Side-chain swaps in a nanobody against gas vesicle protein K

Target, gas vesicle protein K from Halobacteria: MELTVDDENDIQSGLTSLVVTVVELLVEALEREAVRRMESGDLSNEEIERLGQQLHRLELELERLKTEQQIEDDVDSFRGQLDDIIDDALRNIVDEEGVG

Starting nanobody, numbered sequentially along the chain: QVQLVESGGGLVQPGGSLRLSCAASGFTLSKFGMSWVRQAPGEGFEWVSSILGSGITVDGDSAKGRFTTSRDDAKNTLYLQMSNLQPEDTGVYYCATGFVPGSPSEDSSWGQGTQVTVSS

Predicted complex (target, then binder):
């Protein structure tokens, strides 16, 4: 039996997709933190605008990279799997606090 | 070929309501933070509200308690539901890419705007 799959290319594509997925999650975390600071009044209008510009630039660069590397589907898949895991974990925490 | 087209503006009496729409083409709305921004005659831009790619919304002071931002991912359309409108809300309303965009000259894409006039 002869293997014809290029495992090195699959590993590199998978690693690239994982890294991009993590960066997307970091951008989302930064957005949530920005919202918290805006709501608490800890940021000036200039700081809010500057932060928003940087976050939007990151969004643009991530989309460009996903298109260039043809990994949009892989990143979407990893995100869906992580979202499901997070949702399940949150439900289990709420349920286990009330039900042993 | 990114394009944003606002609609739904018009003349309304104080206390009235309007629903603005922003149809996007050339990109997927849910991949980006989106904002509503307005400009009264002779004034600078005022941020109204934003919705993040995650769906979390954040409102500026003028919108809190009165305006609701949402989107329909299937239609690739952003909405602003405005209620209890007052004359101070008069202006041109723009949708734009980005979280709290400052002006049209940056990395943001903006629509051409829709006029909202609140007058008795």

All structures and changes in binding below come from computation, not measurement.

1. F32→N in CDR1 is paired with E106→F in CDR3. The binder's F32 lies against the target's H56, E59, L60 and E63, while E106 has no steady contact. The mutant is predicted to bind much more weakly, and the starting design remains the incumbent. No reliable pose emerges. Trading a broad ring for a small polar amide probably costs packing, though E106→F may contribute.

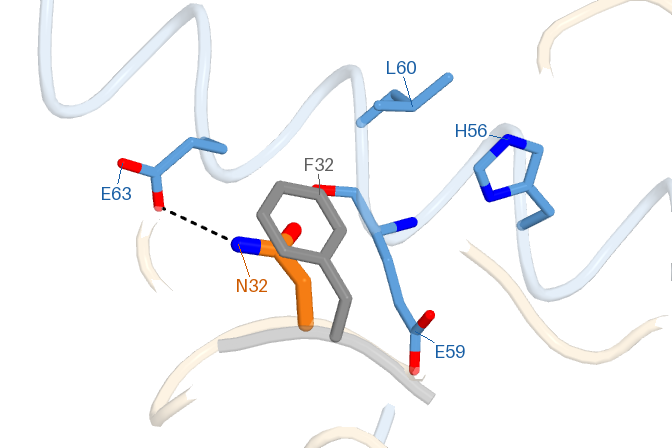
F32→N beside target H56, E59, L60 and E63, with the old side chain gray, the new one orange and target residues blue. Throughout, dashed lines are the polar contacts of just the one model drawn; the text follows the consensus of the predictions, so the two can differ.

2. G102→R replaces a CDR3 glycine that only grazes the target's E49. Predicted binding is stronger, and this mutant becomes the incumbent. R102 lies along the target's N45 and E49 and hydrogen-bonds to N45, while the binder's T97 settles against target H56. A long, positive side chain plausibly suits this polar, acidic patch, which glycine could hardly reach.

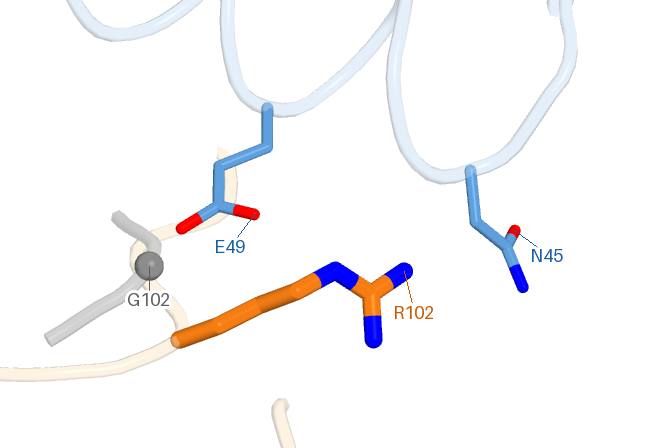
G102→R with target N45 and E49.

3. V100→F enlarges a CDR3 residue resting on the target's M38 and I48. Predicted binding is essentially unchanged, so the incumbent stands. The ring keeps those contacts and adds target G52, but the neighboring binder F99 shifts from the target's V35 and M38 toward E31, H56 and E59. The binder's T97 also loses its packing against target H56. Gains and losses seem to cancel.

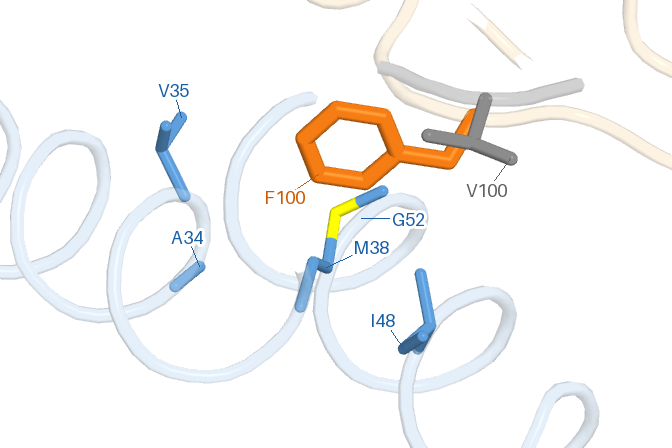
V100→F with target A34, V35, M38, I48 and G52.

4. K31→H in CDR1 accompanies F99→N in CDR3. K31 touches the target's E63 and forms a salt bridge with D76, despite the like charge of nearby K66. F99 covers the target's V35, M38, G52 and L55. This mutant is predicted to bind far more weakly and is dropped. It cannot be placed with confidence. Losing the charge pair, putting an amide on a hydrophobic patch, or both could be responsible.

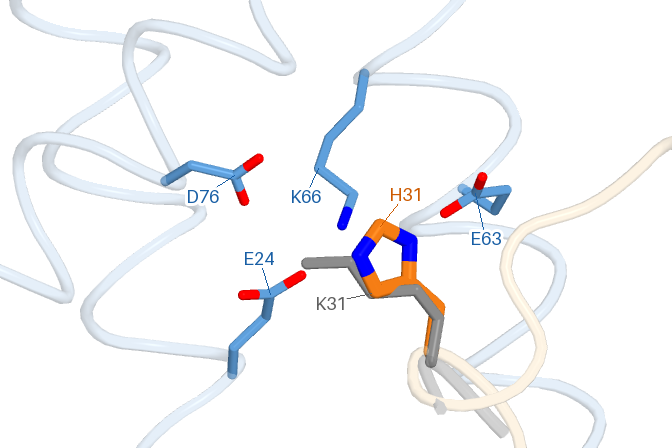
K31→H with target E24, E63, K66 and D76.

5. F99→M alone changes the ring lying on the target's V35, M38, G52 and L55. Predicted binding is weaker, and F99 stays. Methionine gives up those partners and touches the target's E31 and A34 instead. Hydrophobicity alone seems insufficient here, and the broad, rigid ring probably fills the site better than a flexible chain.

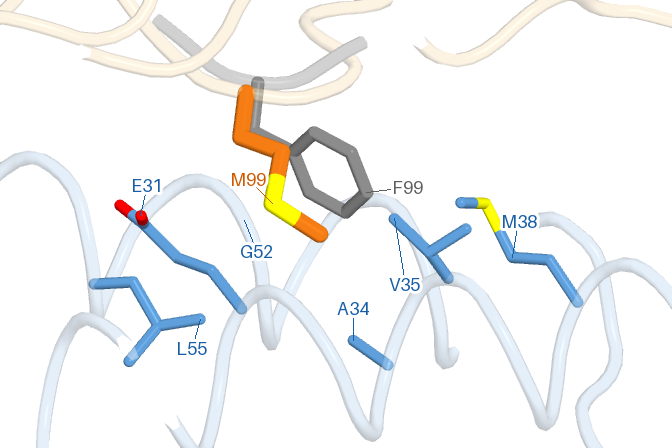
F99→M with target E31, A34, V35, M38, G52 and L55.

6. V100→L lengthens the side chain that meets the target's M38 and I48. The mutant is predicted to bind more weakly and is set aside. Leucine reaches nothing new, while the binder's F99 loses target M38 and its T97 no longer nestles against target H56. Leucine appears to disturb the loop without the compensating contact that phenylalanine made.

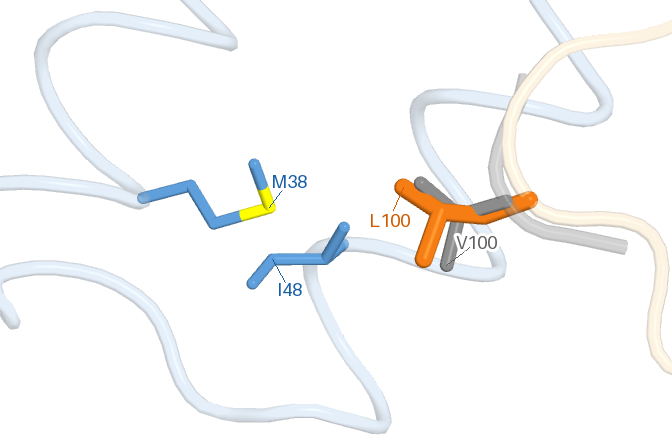
V100→L with target M38 and I48.

7. G33→M in CDR1 comes with G98→F in CDR3. The backbone of G33 hydrogen-bonds to the target's E59, and G98 brushes its H56. Predicted binding is much weaker, leaving the incumbent in place. The model finds no dependable arrangement for the complex. Both glycines sit close to a target helix, so either bulky replacement may simply lack room.

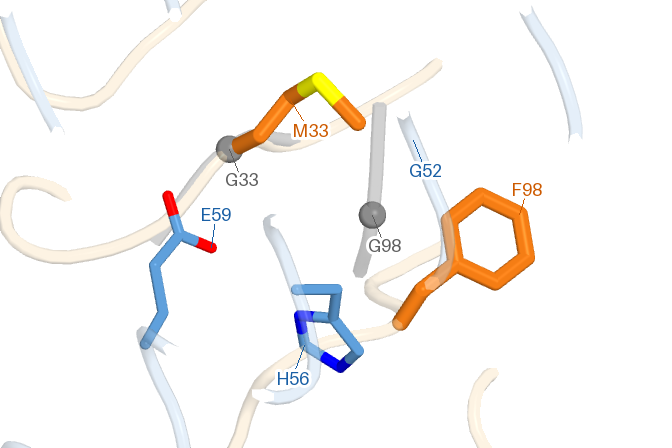
G98→F and G33→M laid onto the earlier design's pose, with target G52, H56 and E59.

8. V100→F is now combined with P101→I in CDR3. V100 touches the target's M38 and I48, and P101 has no lasting partner. The mutant is predicted to bind more tightly and takes over as incumbent. F100 adds target G52 and the binder's F99 shifts, just as in mutant 3, while I101 makes no steady contact. Since V100→F alone was neutral, P101→I matters, by itself or together with the ring. The contacts do not explain why, though removing proline may let the loop relax.

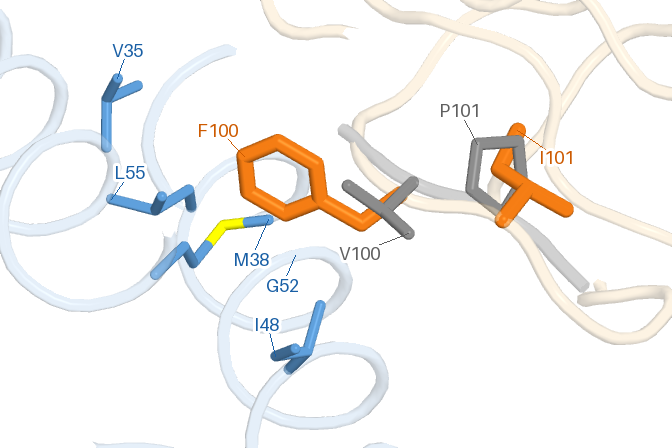
V100→F and P101→I with target V35, M38, I48, G52 and L55.

9. G33→A in CDR1 joins G53→R in CDR2. G33 has its backbone hydrogen bond to the target's E59, and G53 has no steady contact. Predicted binding is stronger, and both swaps enter the incumbent. A33 keeps the hydrogen bond. R53 stretches across the target's E24, E28, E31 and E59, with salt bridges to E24 and E28 and a backbone hydrogen bond to E31, although target R79 is close. The binder's F99 also returns to target V35 and M38. Arginine is a natural match for this acidic cluster, but neither swap is tested alone.

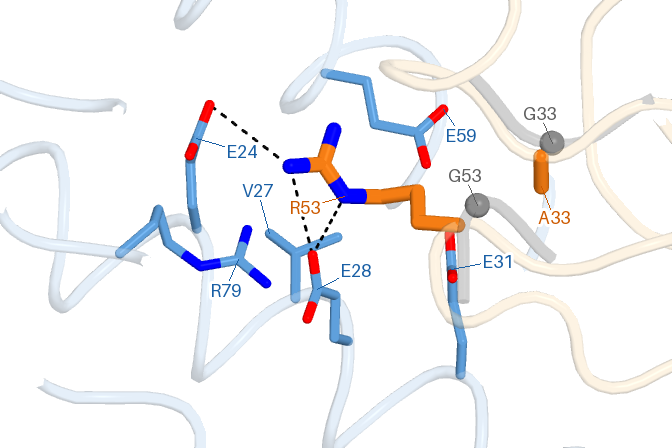
G53→R and G33→A with target E24, V27, E28, E31, E59 and R79.

10. F32→H is paired with S103→T in CDR3. F32 spans the target's H56, E59, L60 and E63, while S103 skims E49. Binding is predicted to be far weaker, and neither swap is kept. H32 retains only target E63, and the binder's R53 loses its backbone bond to target E31 and comes near the positive K66. T103 still only skims target E49, so the smaller, more polar ring at 32 is the likelier cause.

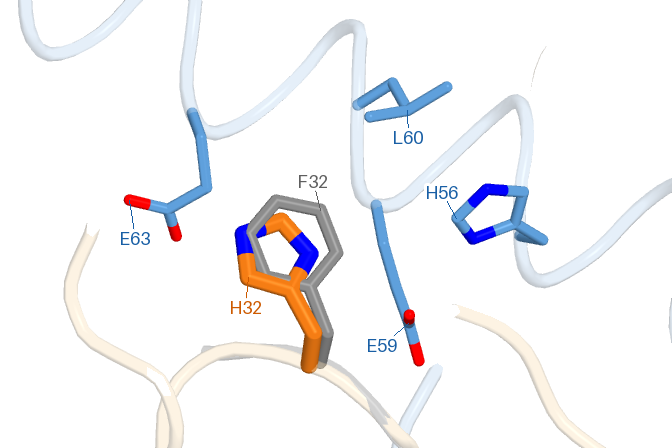
F32→H with target H56, E59, L60 and E63.

11. T97→I and S103→G both fall in CDR3. T97 leans on the target's H56 and hydrogen-bonds to it, and S103 lightly touches target E49. The mutant is predicted to bind more weakly, so the incumbent holds. I97 still meets target H56 but has no hydroxyl for the bond, and G103 has no steady contact. The binder's D107 also loses its salt bridge to target R57. These polar losses may explain the result, as could a looser loop with glycine.

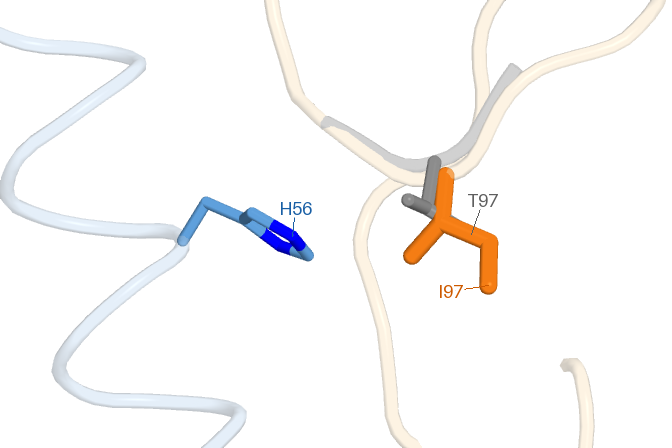
T97→I with target H56.

12. A33→D comes with S103→L. A33 hydrogen-bonds through its backbone to the target's E59, and S103 is at the fringe of target E49. Predicted binding is much weaker, and the pair is discarded. D33 loses the bond and puts a negative charge beside the target's E31 and E59. The binder's K31 slips off target E63, and its F32 off target H56 and L60. L103 remains peripheral, which suggests that repulsion at 33 is prying CDR1 away.

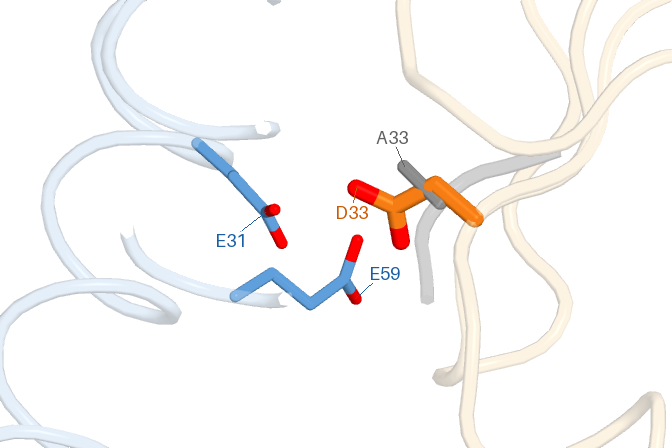
A33→D with target E31 and E59.

13. R53→G accompanies F100→Y. R53 engages the target's E24, E28, E31 and E59, and F100 in the incumbent lies against its M38, N45, I48 and E49. This mutant is predicted to bind more weakly and is not carried forward. G53 has no steady contact. Y100 keeps the ring's partners and adds a hydrogen bond to target N45, and the binder's K31 gains a salt bridge to target E72. Emptying position 53 probably outweighs these gains, though tyrosine's own effect is unresolved.

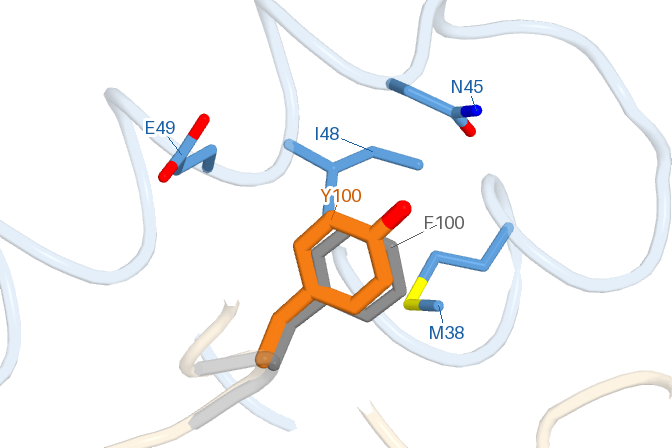
F100→Y with target M38, N45, I48 and E49.

14. R53→W and F100→V change the same positions, where arginine faces the target's glutamate cluster and phenylalanine covers its M38, N45, I48 and E49. Predicted binding is far weaker, and the incumbent stays. W53 touches the target's E24, V27, E28 and E59, but without the salt bridges or the backbone bond to E31. V100 reaches only target M38 and I48. Polar bonds go at one site and coverage at the other, and both losses may count.

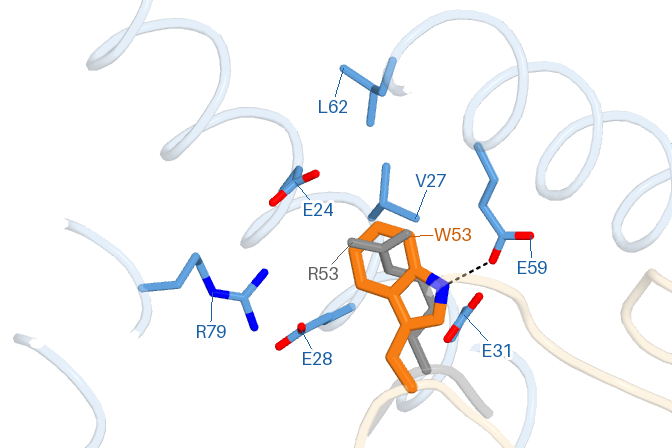
R53→W with target E24, V27, E28, E31, E59, L62 and R79.

15. R53→F is paired with R102→G. R53 forms salt bridges with the target's E24 and E28, and R102 by now forms one with its E49. Predicted binding is about the same, so the incumbent keeps its arginines. F53 rests on the target's E24, V27 and E28 and preserves the backbone bond to E31, while G102 bonds to target E49 through its backbone. The binder's S54 gains contact with target E28 and hydrogen bonds to E31, although binder L52, V58 and F99 lose target V35. Packing and hydrogen bonds can apparently stand in for these salt bridges.

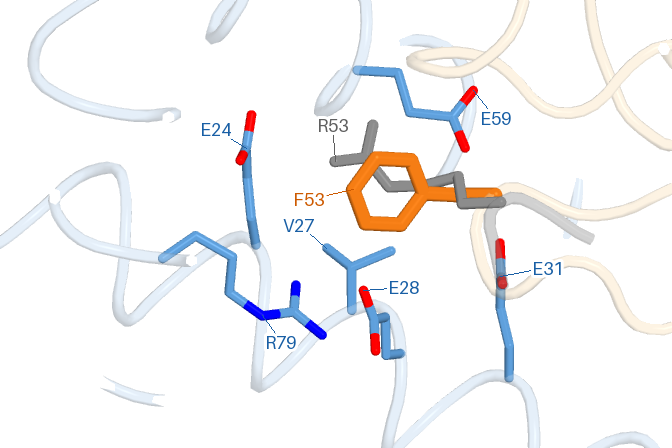
R53→F with target E24, V27, E28, E31, E59 and R79.

16. F32→Y adds a hydroxyl to the ring against the target's H56, E59, L60 and E63. The prediction shows no real change in binding, and F32 remains. Tyrosine keeps the same partners and adds no hydrogen bond. Taken with the asparagine and histidine mutants, this suggests that the six-membered ring is what counts.

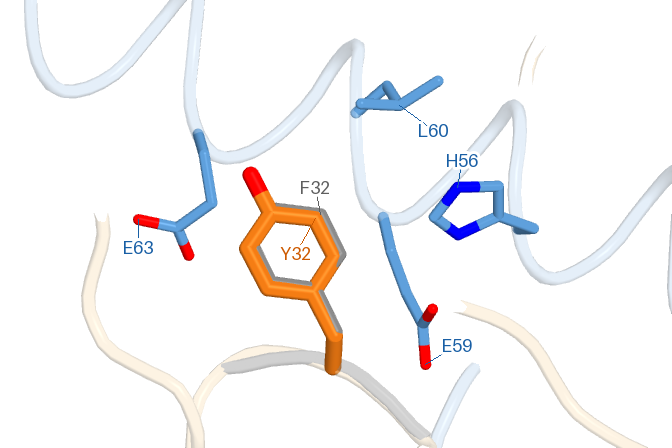
F32→Y with target H56, E59, L60 and E63.

17. F100→I comes with S103→D. F100 covers the target's M38, N45, I48 and E49, and S103 just reaches E49. The mutant is predicted to bind more weakly and is passed over. I100 and D103 each only graze target E49, the binder's F99 loses target M38, and its R102 loses the salt bridge to target E49. Isoleucine probably covers the patch poorly, and the new negative charge may also upset the arginine's pairing.

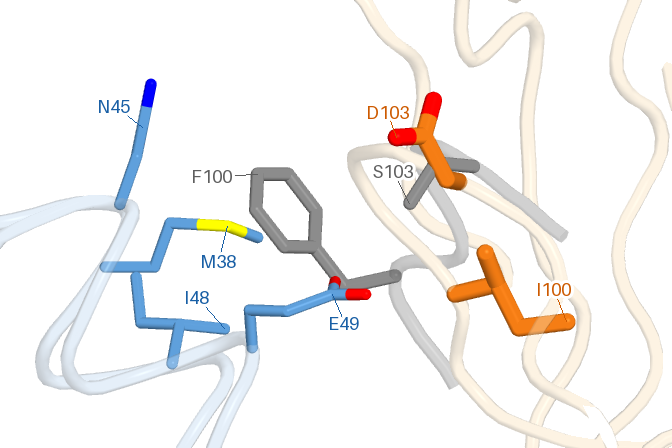
F100→I and S103→D with target M38, N45, I48 and E49.

18. L52→H alters a CDR2 leucine tucked against the target's E31, R32 and V35. Predicted binding is much weaker, and the incumbent is retained. No trustworthy pose is found, so new contacts cannot be read. Leucine likely fits against valine and the carbon stems of the charged residues in a way that a flat, polar ring cannot.

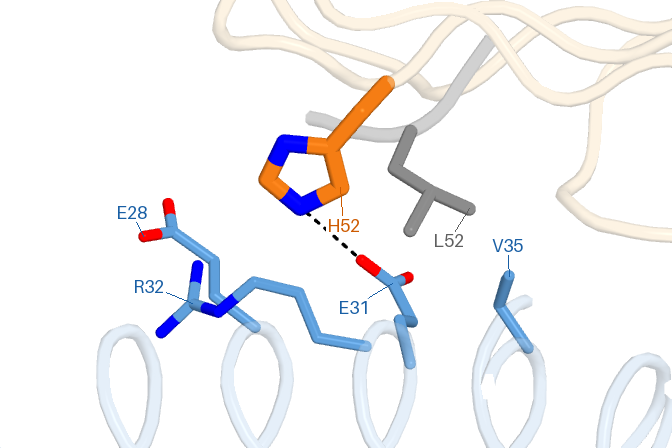
L52→H with target E28, E31, R32 and V35.

The best design is mutant 9, carrying G33→A, G53→R, V100→F, P101→I and G102→R. It is predicted to bind much more tightly than the start, with moderate confidence in the modelled interface.

Final sequence: QVQLVESGGGLVQPGGSLRLSCAASGFTLSKFAMSWVRQAPGEGFEWVSSILRSGITVDGDSAKGRFTTSRDDAKNTLYLQMSNLQPEDTGVYYCATGFFIRSPSEDSSWGQGTQVTVSS

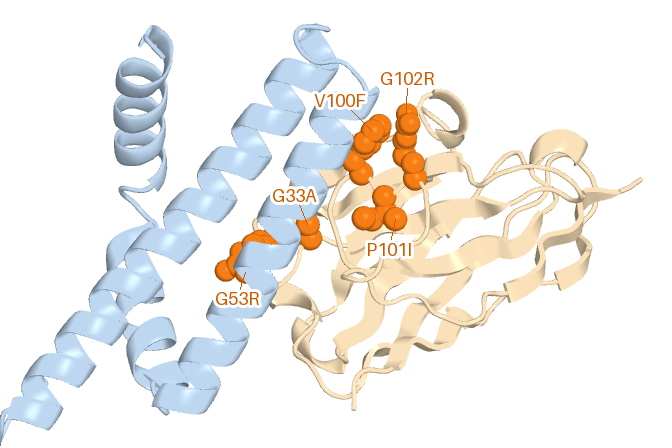
The whole final complex, with the target pale blue, the binder pale orange and side chains that differ from the start as orange spheres.

The predictions favor a binder that covers the hydrophobic patch around the target's V35, M38 and I48. Leucine at binder position 52 and phenylalanine at 99 serve this role, joined by phenylalanine at 100 when isoleucine follows at 101. Binder position 32 does best with phenylalanine or tyrosine against the target's H56 and L60.

Around that core, the predictions favor arginine at binder 53 for the target's E24 and E28, and at 102 for its E49, although phenylalanine at 53 with glycine at 102 does about as well. The best design also keeps a small, uncharged residue at binder 33 by target E59, and pairs binder K31, T97 and D107 with target D76, H56 and R57, respectively.

The predictions argue against histidine at binder 52, methionine at 99 and leucine at 100. On the less certain evidence of paired swaps, they also disfavor small polar replacements for the rings at 32 and 99, bulk at 33 or 98, and negative charge facing the target's glutamates.